A binder that lies against a β-sheet protein must solve two chemical problems at once. It has to cover greasy side chains, and it has to find partners for the polar groups from which it strips water. The site considered here, on a sortase from Thermoflexus, presented both, with hydrophobic strands bordered by polar and charged residues. All structures and binding changes below were a computer model's predictions, and none was observed in an experiment.

Target sequence: MRPEPAPTRSPSSGAVADPPIRLIIPDIGLEAPVVPARLTTMTEGSQVFITWEPPHGFAAGWLPTSAAPGQGGNVVLIGHHNIEGKVFRALHRLRPGQRIRVETSRQAYAYQVEGIHILPEKGQPPEVRQRNLGWILPTPEERLTLVTCWPPENNTHRLIVVARPAP

Starting sequence of the 64-residue minibinder: QNFGFGRIYFPNFEEAFEFLKKFFSEETAEKIIKLIKKLENEKLSKKEEEEVKDQISELQVAGR

Modelled complex:
Amino acid sequence: MRPEPAPTRSPSSGAVADPPIRLIIPDIGLEAPVVPARLTTMTEGSQVFITWEPPHGFAAGWLPTSAAPGQGGNVVLIGHHNIEGKVFRALHRLRPGQRIRVETSRQAYAYQVEGIHILPEKGQPPEVRQRNLGWILPTPEERLTLVTCWPPENNTHRLIVVARPAP
Amino acid sequence: QNFGFGRIYFPNFEEAFEFLKKFFSEETAEKIIKLIKKLENEKLSKKEEEEVKDQISELQVAGR
Repeated sequence: MRPEPAPTRSPSSGAVADPPIRLIIPDIGLEAPVVPARLTTMTEGSQVFITWEPPHGFAAGWLPTSAAPGQGGNVVLIGHHNIEGKVFRALHRLRPGQRIRVETSRQAYAYQVEGIHILPEKGQPPEVRQRNLGWILPTPEERLTLVTCWPPENNTHRLIVVARPAP
Repeated sequence: QNFGFGRIYFPNFEEAFEFLKKFFSEETAEKIIKLIKKLENEKLSKKEEEEVKDQISELQVAGR
């Protein structure tokens, strides 16, 4: 079941965000900068797509429409699996209980992997793809969501890692 | 590949605008839509394209 979106943003949270700037996952040897992902669009016929692009090079992209760490919402990071720096090339090796650290300019936040999900996407009906988008929508509780394409041969799926605050 | 994450499908820019208003003020959503239209409809140099993308990125951070 996909997470429920938060009903509204806190008015004060939009004024002073503490964006993530670094992602560390020791168990898969990942240490990378985090930068805001870029919003872009494309058209096919009369249809419009809005998407967030992972950054060029070895970096993860933070969705600016998602929460910052510590705000009590869904912090969403995206990354390439098989192109650019392949920042998320090893994400599939994560297992529940493994730790993820996210740093902002002010402090560090610790998370533990809760689950790994592989969702069909390519060739799926619009309602399936719309449902998959629920994973990046706001949540009422603190959560970290990492997203990449899967598998490297054909990118037919989305690989999603969900992590919760660590004790 | 164009199966990118976070892709959200809309039949037209009006519906894309209504979606953006779920995350942004109306003013910010309008600015974002205008910049996206510029990227899709105008012939821009590589530098100009990056400048527009930078503007969209700054609006997303500032206008949450």

In the starting model, binder Ile8 and Phe10 paired their backbones with target Ile50 and Val48, while the binder's helices rested on the surrounding surface. Each trial made swaps in the best binder so far, called the reference, and was compared with it.

Trial 1 changed Glu50 to Ser and Arg64 to Met. This sequence was predicted to bind with essentially unchanged tightness. Ser50 gave up a salt bridge to target Arg38, and Met64 lost the arginine's hydrogen bonds to the backbone of target Pro64 and Ser66, merely brushing the target's N-terminal region. These polar links apparently added little, perhaps because water competed for them. The reference stayed.

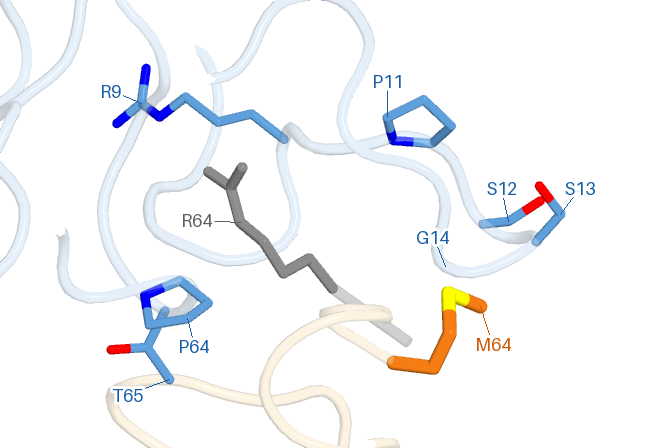
Arg64 to Met near target Ser12, Ser13, Gly14 and Pro64, with the old side chain gray, the new one orange and target residues blue. Dashes in these pictures mark polar contacts in a single prediction; a bond that most other predictions lack is treated as absent in the text.

In trial 2, Asn2 to Trp with Arg7 to Lys moved predicted binding essentially nowhere. Neither residue at position 2 made a lasting contact. Lys7 kept the positive charge and the packing on target Phe49, exchanging target Met42 for Thr51. Neither swap was kept.

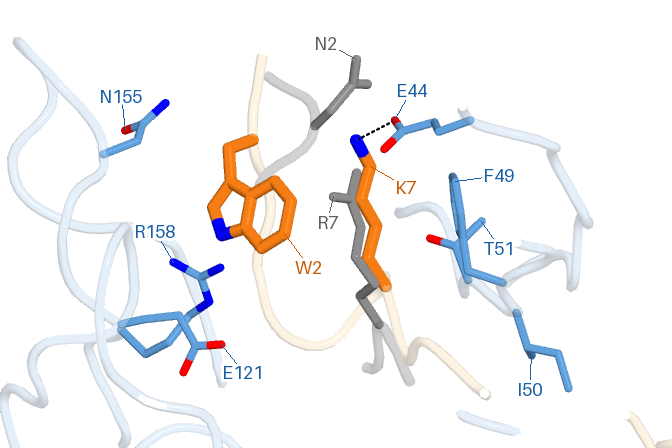
Arg7 to Lys and Asn2 to Trp, with target Phe49, Thr51 and Asn155.

Trial 3, Arg7 to Ile with Gly63 to Asp, was a neutral change in the prediction and was set aside. Ile7 lay on target Phe49 and Thr51, as lysine had, and position 63 held no steady contact before or after. At this stage, position 7 seemed to need little beyond hydrocarbon against the aromatic ring.

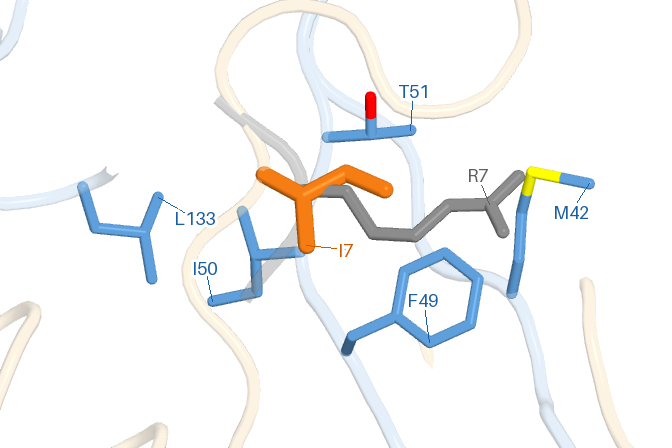
Arg7 to Ile beside target Met42, Phe49 and Thr51.

After Phe3 to Asn in trial 4, the binder was expected to hold on about as tightly as the reference. The phenyl ring had only grazed target Arg158, so there was little to lose, and Asn3 found no regular partner. Binder Tyr9 gained a hydrogen bond to target Glu44, while binder Gln60 lost one to target Trp52. The reference was unchanged.

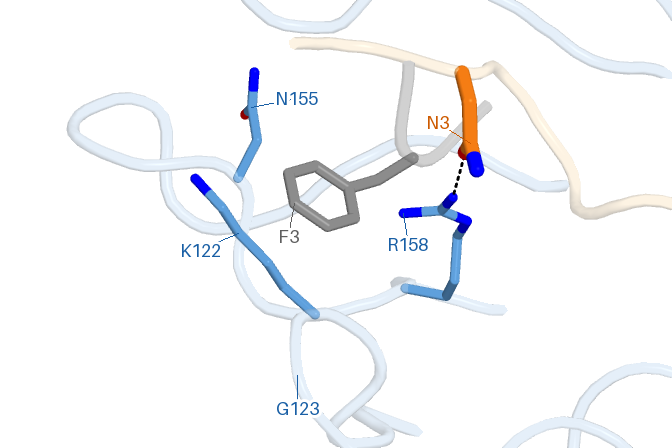
Phe3 to Asn, with target Asn155 and Arg158.

Trial 5 combined Phe3 to Asn with Ile36 to Ala. The variant was a far better predicted binder and became the reference. Asn3 again had no steady contact, and Ala36, in the second helix, touched target Thr41 as isoleucine had. Binder Arg7 gained packing on target Thr51, and binder Tyr9 both packed against and hydrogen-bonded to target Glu44. Since Asn3 alone had been neutral, the gain presumably required Ala36, by itself or in combination. Removing a branched side chain may have let the helix settle better, although the contacts hardly explained so large an effect.

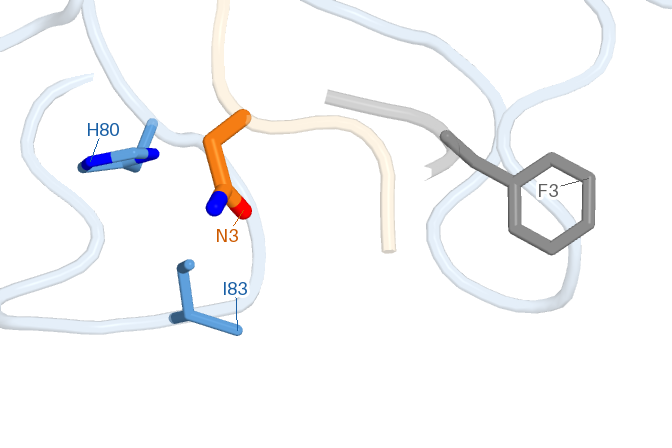
Phe3 to Asn near target His80 and Ile83, with the old binder laid onto the new pose.

The sequence of trial 6, containing Ile8 to Leu and Arg64 to Lys, bound with about the same computed tightness and was not adopted. Leu8 preserved the backbone pairing with target Ile50 and the packing on target Leu133, as might be expected of an isomer. Lys64 let go of the target, again suggesting that the terminal arginine's hydrogen bonds were dispensable.

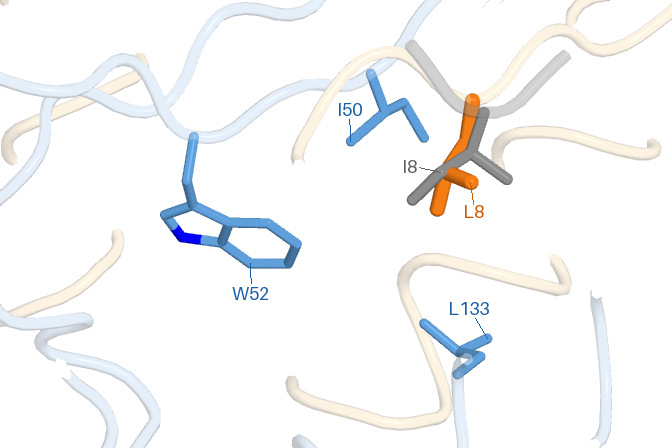
Ile8 to Leu among target Ile50, Trp52 and Leu133.

In trial 7, Gly4 to Asn with Ala36 to Asn pushed predicted binding upward, and both swaps were carried forward. In the N-terminal loop, Asn4 formed a backbone hydrogen bond with target Arg158, which glycine had scarcely reached. Asn36 packed on target Thr40 and Thr41 and hydrogen-bonded to the backbone of target Leu39 and Thr41. A short amide suits such exposed backbone because it can both donate and accept hydrogen bonds. This trial alone could not divide the credit.

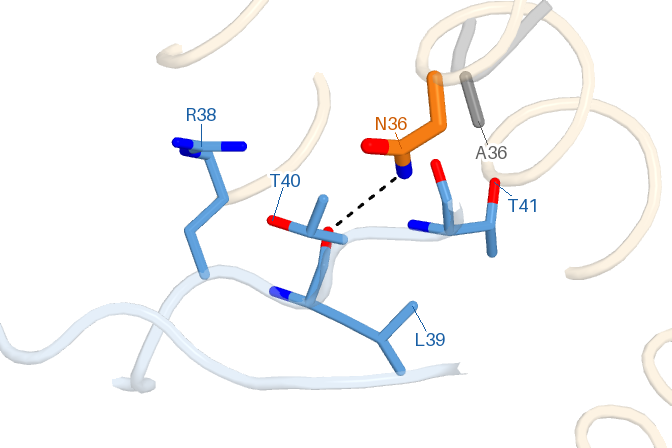
Ala36 to Asn beside target Leu39, Thr40 and Thr41, with the old binder laid onto the new pose.

Trial 8, Ala16 to Ser with Glu40 to Gln, was a large predicted setback and was discarded. Gln40 retained the glutamate's hydrogen bonds to target Thr43, though not its packing there. Ser16 pressed a hydroxyl-bearing side chain against hydrophobic target Ile50, which alanine had only skimmed. Binder Asn36 and Gln60 also lost hydrogen bonds to the backbone of target Leu39 and Ala37, respectively. Either a poorly solvated hydroxyl or the missing charge could have unsettled the helices.

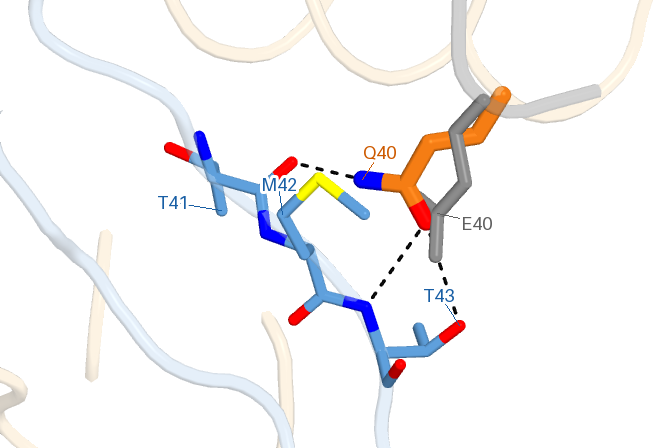
Glu40 to Gln beside target Thr41, Met42 and Thr43.

After Asn36 to Arg and Glu40 to Leu in trial 9, the modelled hold was far looser, and the reference stood. No reliable bound arrangement emerged, so new contacts could not be read. The old residues had hydrogen-bonded along the target stretch from Leu39 to Thr43. Arginine was plausibly too long to replace asparagine, and leucine's side chain cannot hydrogen-bond at all.

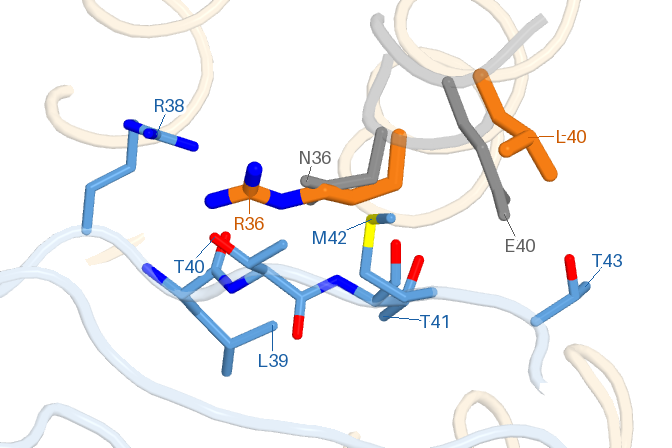
Asn36 to Arg and Glu40 to Leu along target Leu39 to Thr43, with the variant laid onto the earlier design's pose.

Trial 10 changed Arg7 to His and Tyr9 to His, giving a far worse predicted binder that was rejected. By now binder Arg7 formed a salt bridge with target Glu44 and Tyr9 hydrogen-bonded to it, while both covered target Phe49. His7 made only glancing contacts, and His9 kept just Phe49. The shorter, largely uncharged histidines probably could not satisfy the carboxylate. Binder Asn4 also left target Arg158 as the loop shifted.

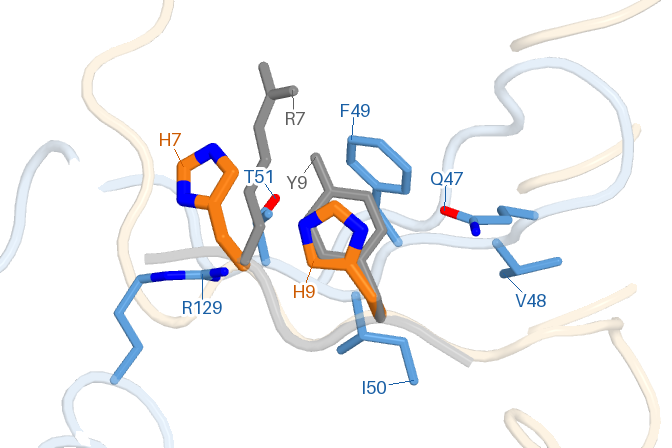
Tyr9 to His and Arg7 to His near target Gln47, Phe49 and Thr51, with the old binder laid onto the new pose.

The sequence of trial 11, containing Asn3 to Tyr and Arg7 to Asp, was computed to bind far more loosely and was dropped. Its placement on the target was uncertain. Aspartate put a negative charge where arginine had paired with target Glu44, making repulsion a reasonable suspect. Tyrosine might also have crowded target His80 and Cys149, which Asn3 had lightly touched.

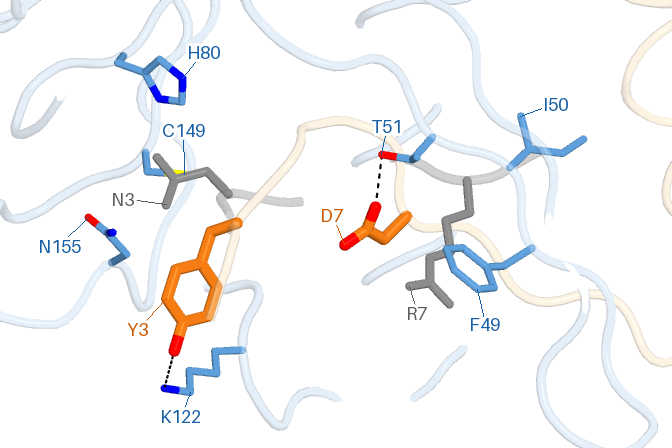
Arg7 to Asp and Asn3 to Tyr, with target Phe49, His80 and Cys149.

In trial 12, Asn36 to Ala alone pushed predicted binding sharply downward, so asparagine stayed. Alanine still touched target Thr41 but lost the hydrogen bonds to the target backbone and the packing on Thr40. Because Asn4 remained in place, this reversal isolated the value of Asn36. Smallness may have given alanine an advantage over isoleucine, but a compact side chain that also hydrogen-bonded evidently served better.

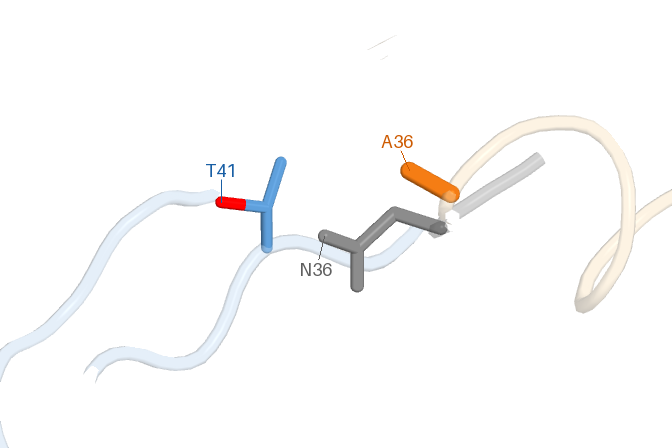
Asn36 to Ala beside target Thr41, with the old binder laid onto the new pose.

Trial 13, Phe5 to Trp with Gln60 to Leu, was a severe setback in the prediction and was not retained. The model found no trustworthy complex. Binder Phe5 had occupied a pocket lined by target Pro54, Ile78, Val147 and Thr148, and binder Gln60 had hydrogen-bonded to the backbone of target Ala37 and Leu39. An oversized indole, a missing amide, or both could have been responsible.

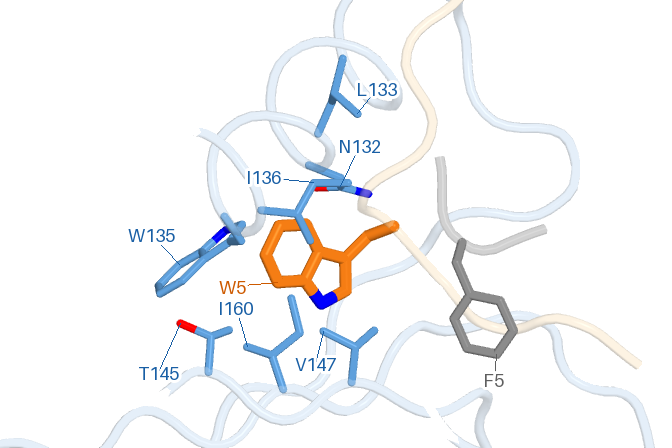
Phe5 to Trp near target Leu133, Ile136 and Val147, with the variant laid onto the earlier design's pose.

After Phe5 to Leu in trial 14, the binder was predicted to hold on more loosely, and phenylalanine was kept. Leucine touched the same pocket residues and added target Gly79 and Cys149, so the list of contacts did not explain the loss. A flat aromatic ring may simply have filled the space better than a smaller, branched group.

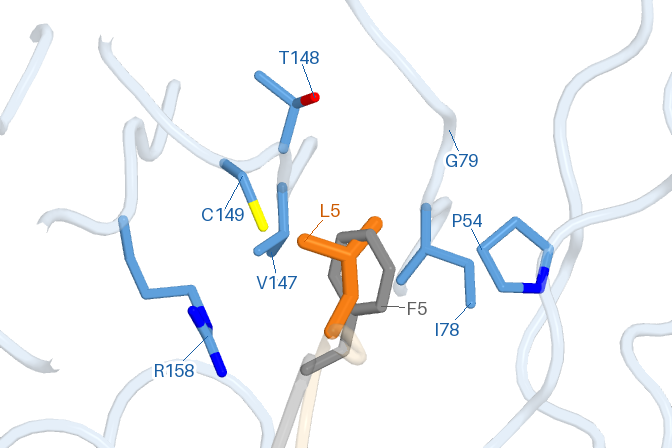
Phe5 to Leu among target Pro54, Ile78, Val147 and Cys149.

Trial 15 changed Ile8 to Val and Arg64 to Gln. This variant was a much poorer predicted binder, with no dependable docked structure, and was discarded. Binder Ile8 had packed on target Trp52 and Leu133, and binder Arg64 had touched target Trp62 and hydrogen-bonded to the backbone of Pro64. Earlier tolerance at position 64 cast suspicion on valine, which is a carbon smaller than isoleucine or leucine and might have left a gap. The paired swaps left this unproven.

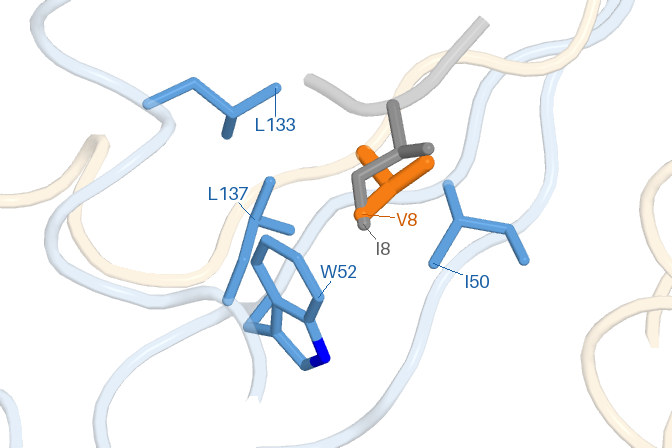
Ile8 to Val near target Ile50, Trp52 and Leu133, with the variant laid onto the earlier design's pose.

The sequence of trial 16, containing Tyr9 to Arg, bound more loosely in the model and was set aside. Arginine kept the packing on target Gln47 and Phe49 but, despite its complementary charge, lost contact with target Glu44. Binder Asn4 and Gly6 also lost backbone hydrogen bonds with target Arg158 and Thr51. Tyrosine's rigid ring probably positioned its hydroxyl in a way that neither flexible arginine nor short histidine could match.

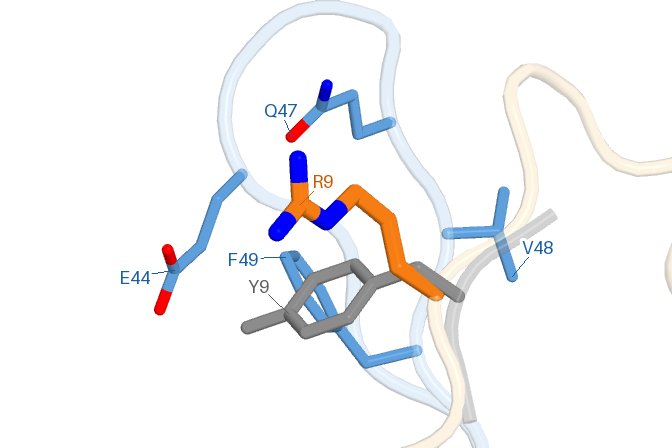
Tyr9 to Arg beside target Glu44, Gln47 and Phe49.

In trial 17, Phe19 to Trp moved predicted binding upward and produced a new reference. From the first helix, both rings packed on target Ile50 and Thr65, and the only new contact was between binder Asn3 and target His80. The larger indole may have covered the same surface more completely, though the contacts alone did not establish this.

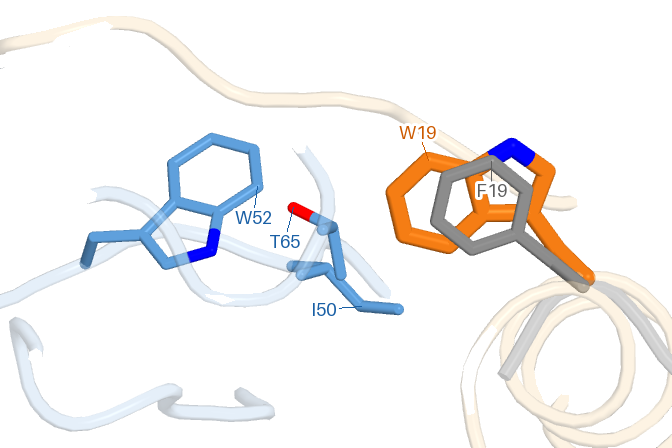
Phe19 to Trp beside target Ile50, Trp52 and Thr65.

Trial 18, Asn4 to Glu with Arg7 to Leu, was a predicted setback and was rejected. Glu4 kept the backbone hydrogen bond with target Arg158 but lost the side-chain one that Asn4 had by then acquired. Leu7 packed on target Phe49 and Thr51 without the salt bridge to Glu44, and binder Tyr9 also detached from that glutamate. A hydrophobic residue at position 7 had been tolerated before this network formed, so the network may have made arginine more valuable.

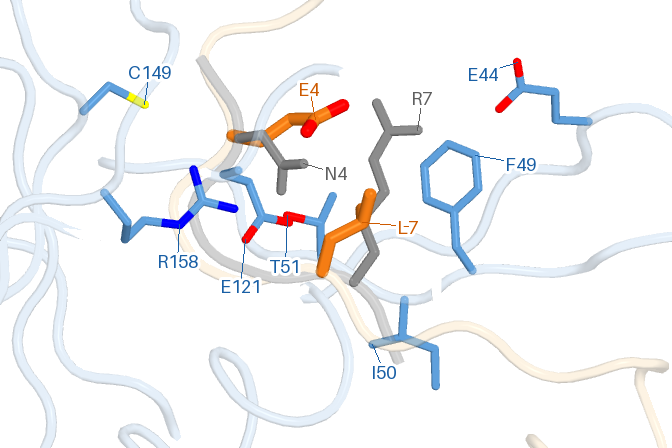
Arg7 to Leu and Asn4 to Glu, with target Glu44, Phe49 and Arg158.

After Gln60 to Glu and Val61 to Leu in trial 19, the expected hold was about as tight as before, and the reference remained. Glu60 kept the hydrogen bond to the backbone of target Leu39 but lost that to Ala37, consistent with a carboxylate that accepts but does not donate. Leu61 rested on target Pro36 just as valine had.

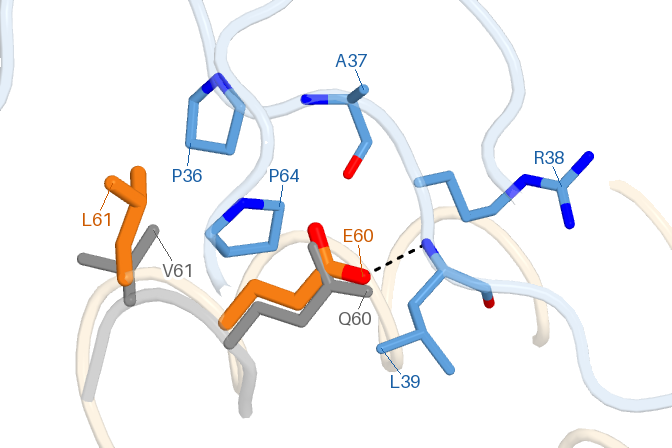
Gln60 to Glu and Val61 to Leu near target Pro36, Ala37 and Leu39.

The best design overall was that of trial 17, which carried Phe3 to Asn, Gly4 to Asn, Phe19 to Trp and Ile36 to Asn. It was predicted to bind far better than the starting design, with a confidently modelled interface.

Final sequence: QNNNFGRIYFPNFEEAFEWLKKFFSEETAEKIIKLNKKLENEKLSKKEEEEVKDQISELQVAGR

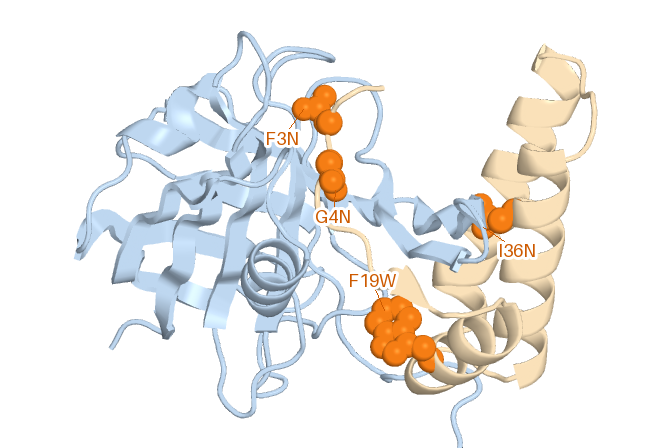
The whole final complex, with the target pale blue, the binder pale orange and side chains that differ from the start as orange spheres.

The predictions favored a binder whose strand paired with target Val48 and Ile50, with hydrophobic side chains fitted around it. These were phenylalanine at binder position 5 in the pocket by target Ile78 and Val147, isoleucine or leucine at 8 against target Leu133, and tryptophan at 19 over target Ile50 and Thr65. They also favored well-placed polar groups: binder Asn36 and Glu40 along target Leu39 to Thr43, binder Arg7 and Tyr9 at target Glu44, and glutamine or glutamate at binder position 60 beside the backbone of target Leu39. Binder positions 2, 50, 61, 63 and 64 appeared more forgiving.

The clearest swaps to avoid, each tested alone, were leucine at binder position 5, arginine at 9 and a return to alanine at 36. Evidence from paired swaps also cautioned against tryptophan at 5, an acid at 7, valine at 8, serine at 16, and leucine in place of the hydrogen-bonding residues at 40 and 60.